Scientist: The target is the anti-sigma F factor antagonist from Bacillota: MNITTSLKRGVLLVRVEGELDMHVAAEFRQKVDNALETSGVQNVLFNLQGVNFIDSSGLGVLLGRYKKISGLGGVMSATQIQPQVSQIFELSGLLKIIKLYHSEKEALECL

The starting nanobody, numbered sequentially, is: QVQLQESGGGLVQAGGSLRLSCAASGRTGYIFTMGWFRQAPGKEREFVAAIGWVDGSTYDADSVKGRFAISRDNAKNTVYLQMNSLKPEDTAVYYCAAQFSVLDDFTVGSVSYWGQGTQVTVSS

Predicted starting complex, target first:
């Protein structure tokens, strides 16, 4: 799994590639939390274009990040989600707490 | 797509113990919460206990608190309900339940899949 972080227009942009499951949950949490701490920003955009698989452990990691970001007063958002992952987000109810955008550009204009 | 199979029910005298098991099969990778409900004759199905599939957190109904303990074995996709100090009031069909939603409370209306149920009868 590859995770990159960057700052754009006051938003923490996190790009993720690979499978989001129990094997990567700790690395994902640590990278996102470290980037939030060092950047001081509150809004996060996940680009999930490279995510081809997610299970309940991955959903739990995302929920945990939502709770942390919300605790800071920020917004958790995502973009470019593959259709099969988007269906899982809907079934789990995660779409009720994550704002979806069609592209990074669209998201950065709204955040 | 998820099948839930209960076992361990039966007849026991008041004060006794039983351990229920529920094995999940199929597309279990999306399960977020599992637990138990029960339904006595003439009553509505009621919550008994739940466990978070990922974080292991547990919740118990007040009527069973201190007497029942829910646990899990993730390697076997199985949850257990240890029932101690059983009372005649605990007589019911016990249903295993699984929920996909990460946000909803664990209620009859939010459960995604049900088991067939296992009878527990507590004699006085």
């Amino acid at each position: 799994m590859n995770i990159t972080t960057s700052l754009k227009r006051g938003v923490l942009l996190v790009r993720v590639e690979g499978e989001l499951d129990m094997h990567v949950a700790a690395e994902f949490r640590q990278k996102v939390d470290n980037a939030l701490e060092t950047s001081g920003v509150q809004n996060v955009l996940f680009n999930l274009q490279g995510v081809n698989f997610i299970d309940s452990s991955g959903l739990g990691v995302l929920l945990g990040r939502y709770k942390k970001i919300s605790g800071l007063g920020g917004v958790m958002s995502a973009t470019q989600i593959q259709p099969q992952v988007s269906q899982i987000f809907e079934l789990s109810g995660l779409l009720k707490i994550i704002k979806l955008y069609h592209s990074e550009k669209e998201a950065l204009e709204c955040l | 797509q998820v099948q839930l199979q209960e076992s361990g029910g039966g007849l026991v005298q008041a004060g006794g113990s039983l351990r229920l098991s529920c094995a999940a099969s199929g597309r279990t990778g999306y399960i977020f919460t599992m637990g138990w409900f029960r339904q006595a004759p003439g009553k509505e199905r009621e919550f008994v206990a739940a466990i978070g599939w990922v974080d292991g957190s547990t919740y118990d109904a007040d009527s069973v608190k201190g007497r029942f303990a829910i646990s899990r074995d993730n390697a076997k996709n199985t949850v257990y309900l240890q029932m101690n100090s059983l009372k005649p009031e605990d007589t019911a069909v016990y249903y295993c339940a699984a929920q996909f939603s990460v946000l909803d409370d664990f209620t009859v209306g939010s459960v995604s899949y049900w088991g067939q149920g296992t009878q527990v009868t507590v004699s006085s």

Colleague: None of these binders has been made or tested, so every structure and binding effect is a prediction.

Scientist: What happens with serine 101 to phenylalanine and valine 102 to threonine in the binder's CDR3? Ser101 grazes the target's Leu91 and Ser92, while Val102 rests against Ser92 and Leu94 and shares a backbone hydrogen bond with Ser92.

Colleague: The pair is predicted to be harmful, and no reliable pose emerges. Threonine may be too polar beside a leucine, or phenylalanine too bulky. The starting design remains the baseline.

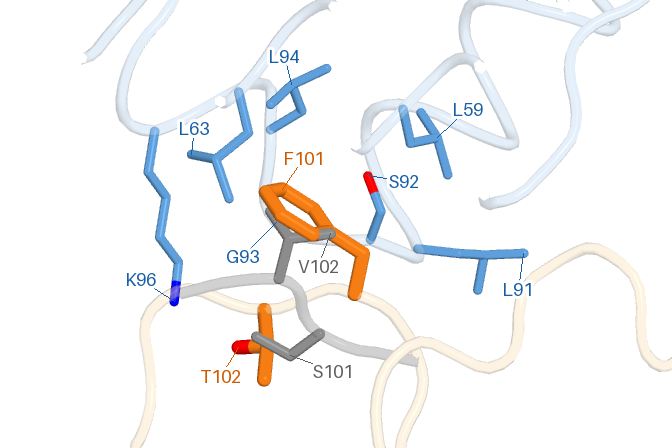
Serine 101 to phenylalanine and valine 102 to threonine, overlaid on the earlier pose near Leu91, Ser92 and Leu94, with old side chains gray, new ones orange and target residues blue. Each close-up shows one of several predicted models, with close polar atoms joined by dashes; the text counts only contacts that most of the models share.

Scientist: How about phenylalanine 100 to tyrosine with leucine 103 to phenylalanine? Phe100 only brushes the target's Leu91 and Ser92, and Leu103 lies against Gly93, Lys96 and Ile97.

Colleague: That design is predicted to bind worse, and its placement is uncertain. A rigid ring may fit poorly where leucine sat, though the added hydroxyl at 100 could also matter.

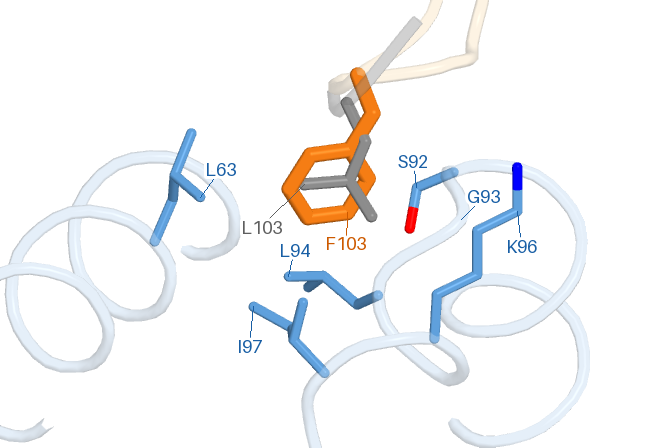
Leucine 103 to phenylalanine beside the target's Gly93, Lys96 and Ile97.

Scientist: Suppose leucine 103 to phenylalanine comes with glycine 29 to tyrosine instead. In CDR1, Gly29 makes a backbone-to-backbone hydrogen bond with the target's Ser56.

Colleague: This is also expected to hurt, again without a dependable pose. Phe103 is the common suspect in both designs, but it never appears alone.

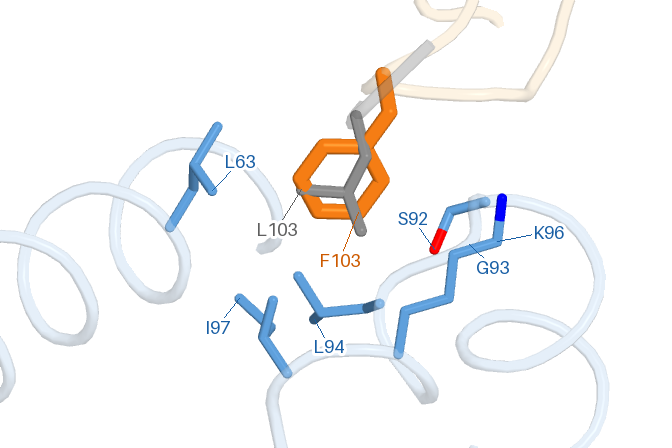
Leucine 103 to phenylalanine, with the target's Leu94, Lys96 and Ile97.

Scientist: What about valine 54 to histidine and valine 102 to tyrosine? Val54, in CDR2, sits against the target's Ser56 and Ser57, and Val102 against Ser92 and Leu94.

Colleague: These swaps are predicted to diminish binding sharply. The model cannot settle on a complex, perhaps because one or both rings crowd a space suited to a compact side chain.

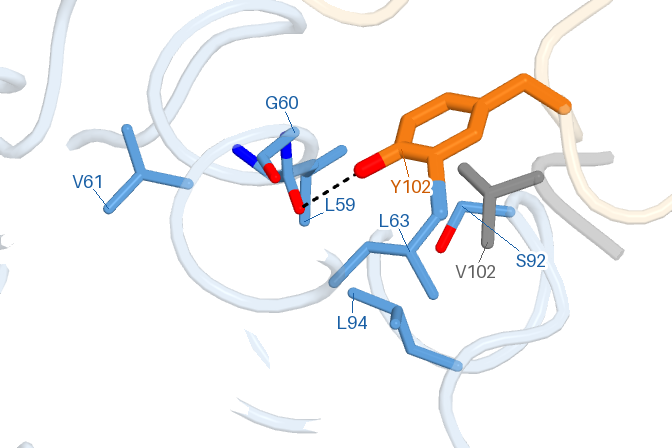
Valine 102 to tyrosine among the target's Leu59, Leu63, Ser92 and Leu94.

Scientist: And glycine 29 to serine with valine 102 to isoleucine? The old residues bond to the target backbone at Ser56 and Ser92, respectively, and Val102 also touches Leu94.

Colleague: This design is predicted to bind better and becomes the baseline. Both hydrogen bonds persist, and Ile102 reaches the target's Leu63 as well as Ser92 and Leu94. Its extra carbon plausibly fills hydrophobic space, although Ser29 may contribute too.

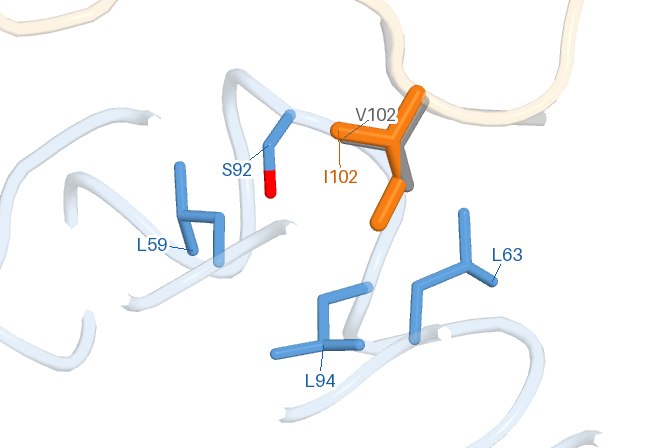
Valine 102 to isoleucine near the target's Leu63, Ser92 and Leu94.

Scientist: From there, what do valine 54 to threonine and leucine 103 to aspartate do? Val54 touches the target's Ser56 and Ser57, and Leu103 now touches Lys96 and Ile97.

Colleague: They are expected to hurt badly, leaving no trustworthy pose. Aspartate might seem a good partner for lysine, but both swaps give up nonpolar surface, which may matter more here.

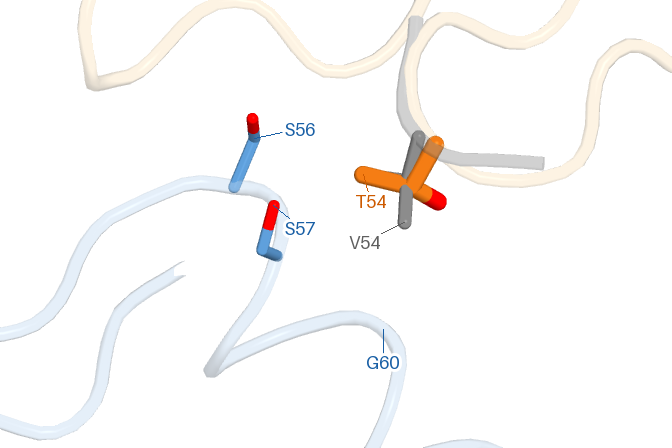
Valine 54 to threonine beside the target's Ser56 and Ser57.

Scientist: Take serine 101 to glycine alone. The serine makes only glancing contact with the target's Leu91 and Ser92.

Colleague: The swap is predicted to be harmful. Gly101 just grazes Ser92, and so small a change in contact explains little. Glycine's flexibility might loosen the loop that presents Ile102.

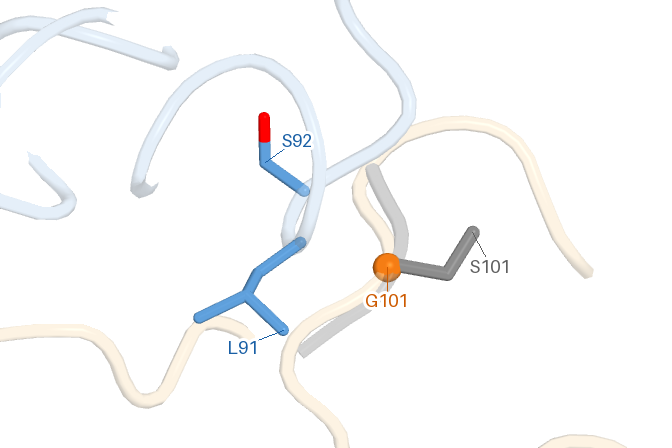
Serine 101 to glycine near the target's Leu91 and Ser92.

Scientist: What of tyrosine 30 to phenylalanine and valine 54 to isoleucine? Tyr30 leans on the target's Ile88, and Val54 on Ser56 and Ser57.

Colleague: Conservative as they look, they are predicted to diminish binding greatly, with no reliable pose. The lost hydroxyl or the added bulk could be responsible, but the contacts don't say which.

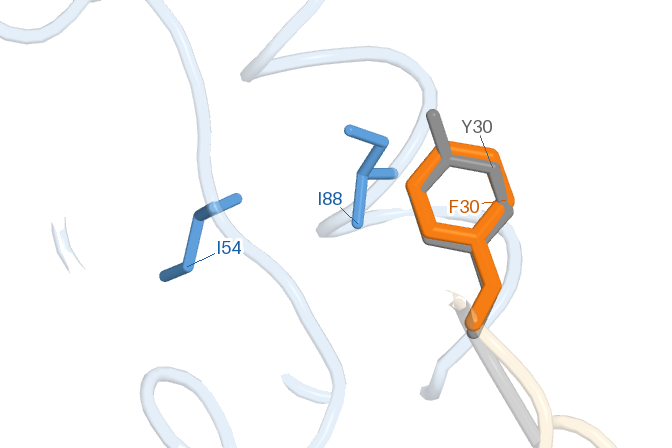
Tyrosine 30 to phenylalanine near the target's Ile54 and Ile88.

Scientist: How does isoleucine 31 to serine fare? Ile31 makes a backbone hydrogen bond to the target's Ser56.

Colleague: That design is predicted to bind much worse and has no well-defined placement. Serine has the same backbone atoms, so the isoleucine side chain may be helping to hold CDR1 in shape.

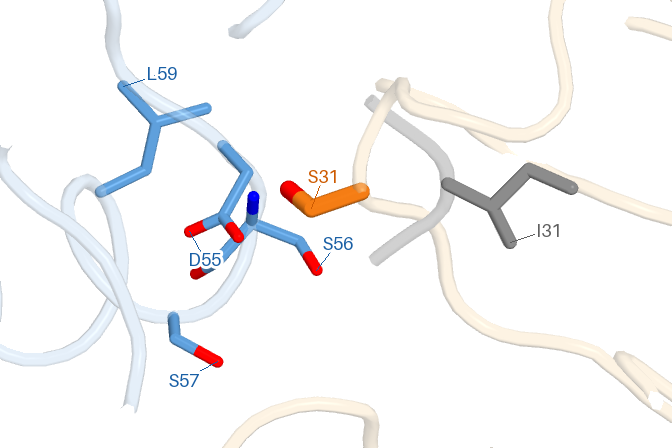
Isoleucine 31 to serine, overlaid on the earlier pose near the target's Asp55, Ser56 and Ser57.

Scientist: And isoleucine 102 to arginine? Ile102 nestles against the target's Leu63, Ser92 and Leu94, with its backbone bonded to Ser92.

Colleague: It is predicted to be very harmful, and no convincing complex forms. A long, charged side chain is probably costly to bury among leucines.

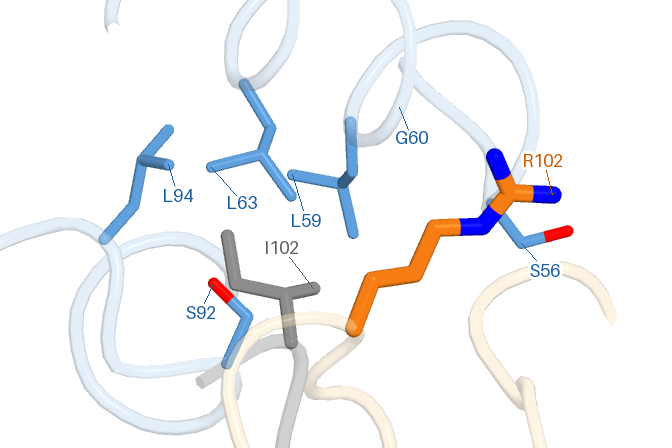
Isoleucine 102 to arginine among the target's Leu59, Leu63 and Leu94.

Scientist: What if isoleucine 31 to asparagine joins isoleucine 102 to leucine? Ile31 has its bond to the target's Ser56, and Ile102 its contacts with Leu63, Ser92 and Leu94.

Colleague: Together they are expected to hurt a great deal, and the pose is uncertain. Losing Ile31 could be enough, given the serine result, so this says little about leucine at 102.

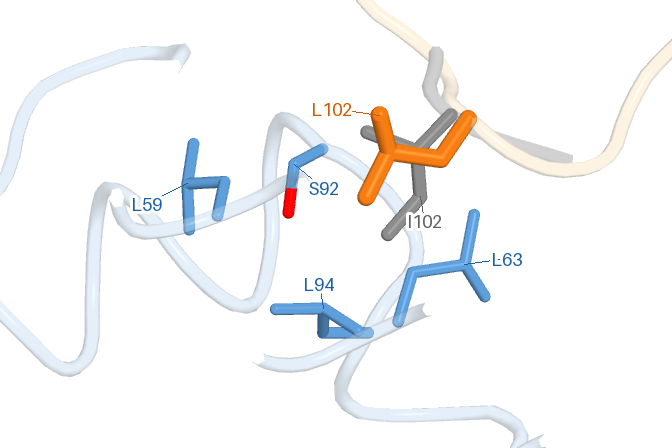
Isoleucine 102 to leucine beside the target's Leu59, Leu63 and Leu94.

Scientist: Consider phenylalanine 32 to tryptophan with phenylalanine 100 to valine. Phe32 lies on the target's Gly60, while Phe100 skims Leu91 and Ser92.

Colleague: The pair is predicted to boost binding greatly, making this the baseline. Trp32 covers Ser56, Gly60 and Leu63, and Val100 settles against Leu91. Glycine leaves an open patch on the target helix that likely suits a broad ring, while valine may fit more snugly than phenylalanine. Either or both could drive the gain.

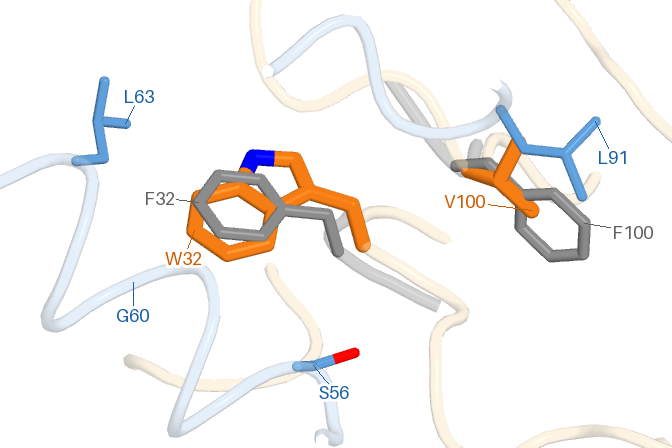
Phenylalanine 32 to tryptophan and phenylalanine 100 to valine, with the target's Ser56, Gly60, Leu63 and Leu91.

Scientist: What about serine 29 to asparagine and isoleucine 102 to histidine? Ser29 now has two hydrogen bonds to the target's Ser56, and Ile102 touches Leu59 along with Leu63, Ser92 and Leu94.

Colleague: Much worse binding is predicted, without a credible pose. A polar ring among three leucines is the likelier problem, though Asn29 cannot be cleared.

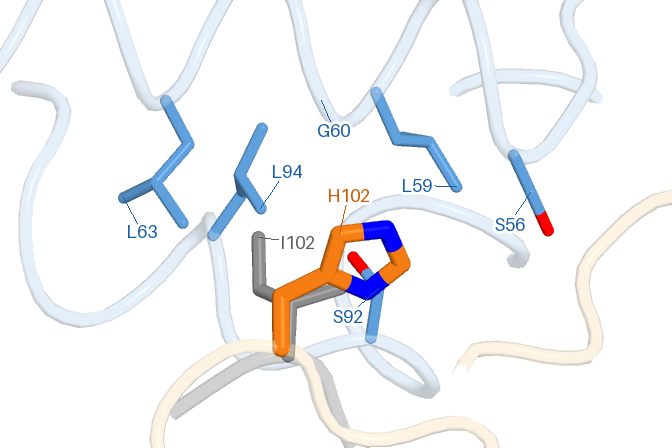
Isoleucine 102 to histidine among the target's Leu59, Leu63 and Leu94.

Scientist: Then isoleucine 31 to glutamate with valine 54 to aspartate? Ile31 bonds to the target's Ser56, and Val54 touches Ser56 and Ser57.

Colleague: These are predicted to be severely harmful, and the binder finds no dependable position. Both replace hydrophobic side chains with acids near the target's Asp55, so charge repulsion may add to the lost packing.

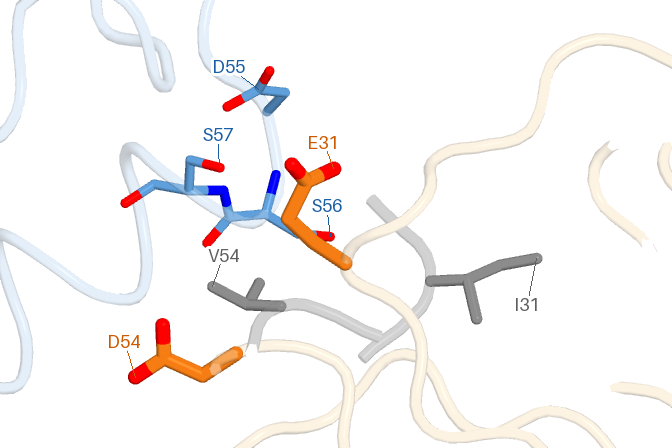
Isoleucine 31 to glutamate and valine 54 to aspartate, overlaid on the earlier pose near the target's Asp55, Ser56 and Ser57.

Scientist: What do tryptophan 32 to phenylalanine and isoleucine 102 to valine do? Trp32 spans the target's Ser56, Gly60 and Leu63, and Ile102 meets Leu59, Leu63, Ser92 and Leu94.

Colleague: Restoring those starting residues is predicted to diminish binding substantially. Phe32 touches only Gly60, and Val102 loses Leu59 while keeping its other contacts. The smaller side chains appear to underfill the site, though their shares of the loss can't be separated.

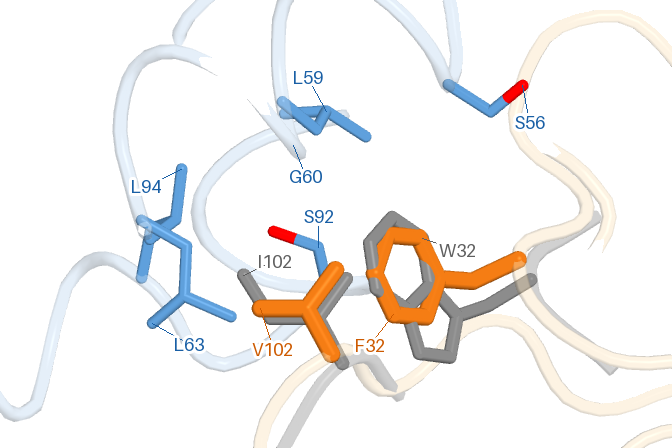
Tryptophan 32 to phenylalanine and isoleucine 102 to valine, with the target's Ser56, Leu59, Gly60 and Leu63.

Scientist: And tyrosine 30 to glutamate alone? In this baseline, Tyr30 rests on the target's Ile88 and Leu91.

Colleague: That is expected to hurt severely. Glu30 loses Ile88 and merely brushes Ser56 and Leu91. A charged side chain is presumably a poor substitute for a ring covering those greasy residues.

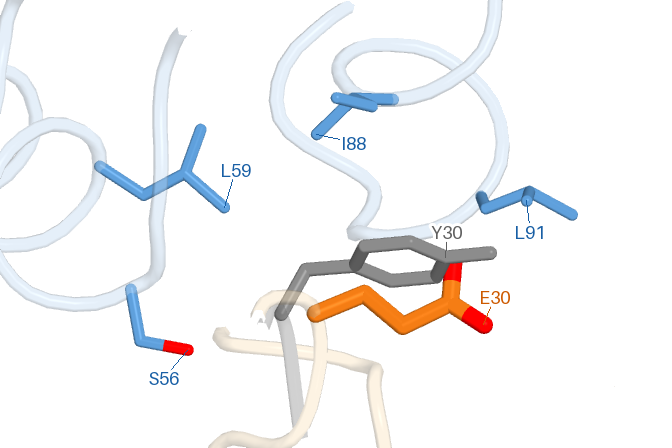
Tyrosine 30 to glutamate near the target's Ser56, Ile88 and Leu91.

Scientist: How about serine 29 to phenylalanine? The serine's contacts are its two backbone hydrogen bonds to the target's Ser56.

Colleague: This swap is predicted to be helpful, and it joins the baseline. Phe29 keeps both bonds and adds packing against Phe53, Asp55 and Ile88, probably burying surface that serine could not reach. The earlier design with tyrosine here may therefore have suffered from Phe103, or from tyrosine's hydroxyl.

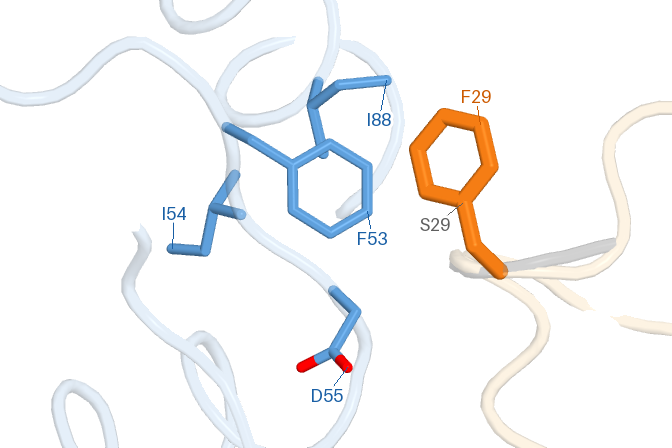
Serine 29 to phenylalanine beside the target's Phe53, Asp55 and Ile88.

Scientist: What about tryptophan 32 to phenylalanine with valine 100 to proline? Trp32 covers the target's Ser56, Gly60 and Leu63, and Val100 touches Leu91.

Colleague: The design is predicted to bind far worse, with no reliable pose. The smaller ring probably covers less of the helix, and proline may distort CDR3, so the baseline stands.

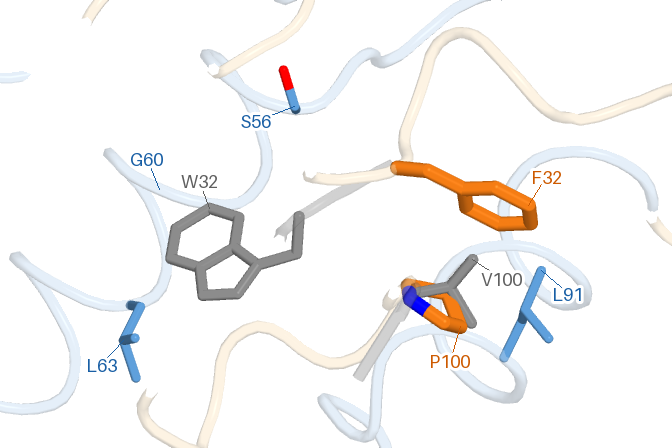
Tryptophan 32 to phenylalanine and valine 100 to proline, with the target's Ser56, Gly60, Leu63 and Leu91.

Scientist: Which design is best overall?

Colleague: The one carrying Phe29, Trp32, Val100 and Ile102. It is predicted to bind far better than the start, with a confidently modelled interface: QVQLQESGGGLVQAGGSLRLSCAASGRTFYIWTMGWFRQAPGKEREFVAAIGWVDGSTYDADSVKGRFAISRDNAKNTVYLQMNSLKPEDTAVYYCAAQVSILDDFTVGSVSYWGQGTQVTVSS

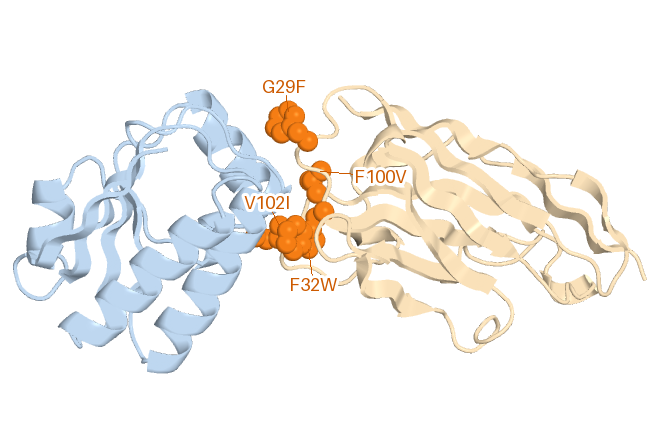
The whole final complex, with the target pale blue, the binder pale orange and side chains that differ from the start as orange spheres.

Scientist: So what does this target want from a binder?

Colleague: The predictions favor closely fitted hydrophobic side chains, anchored by backbone hydrogen bonds to the target's Ser56 and Ser92. In CDR1, that means Phe29 against the target's Phe53 and Ile88, Tyr30 on Ile88, and the broad Trp32 over Gly60 and Leu63, with Ile31 retained. In CDR3, they favor the branched Ile102 among the target's Leu59, Leu63 and Leu94, and a compact Val100 on Leu91. Val54 and Leu103 seem best kept, though they only ever change alongside other residues.

The predictions argue against charge at binder positions 30 and 102, polar replacements at 31, and glycine at 101. With less certainty, because the swaps come in pairs, they also disfavor shrinking Trp32 or Ile102, putting rings at 102 or 103, and placing acids near the target's Asp55.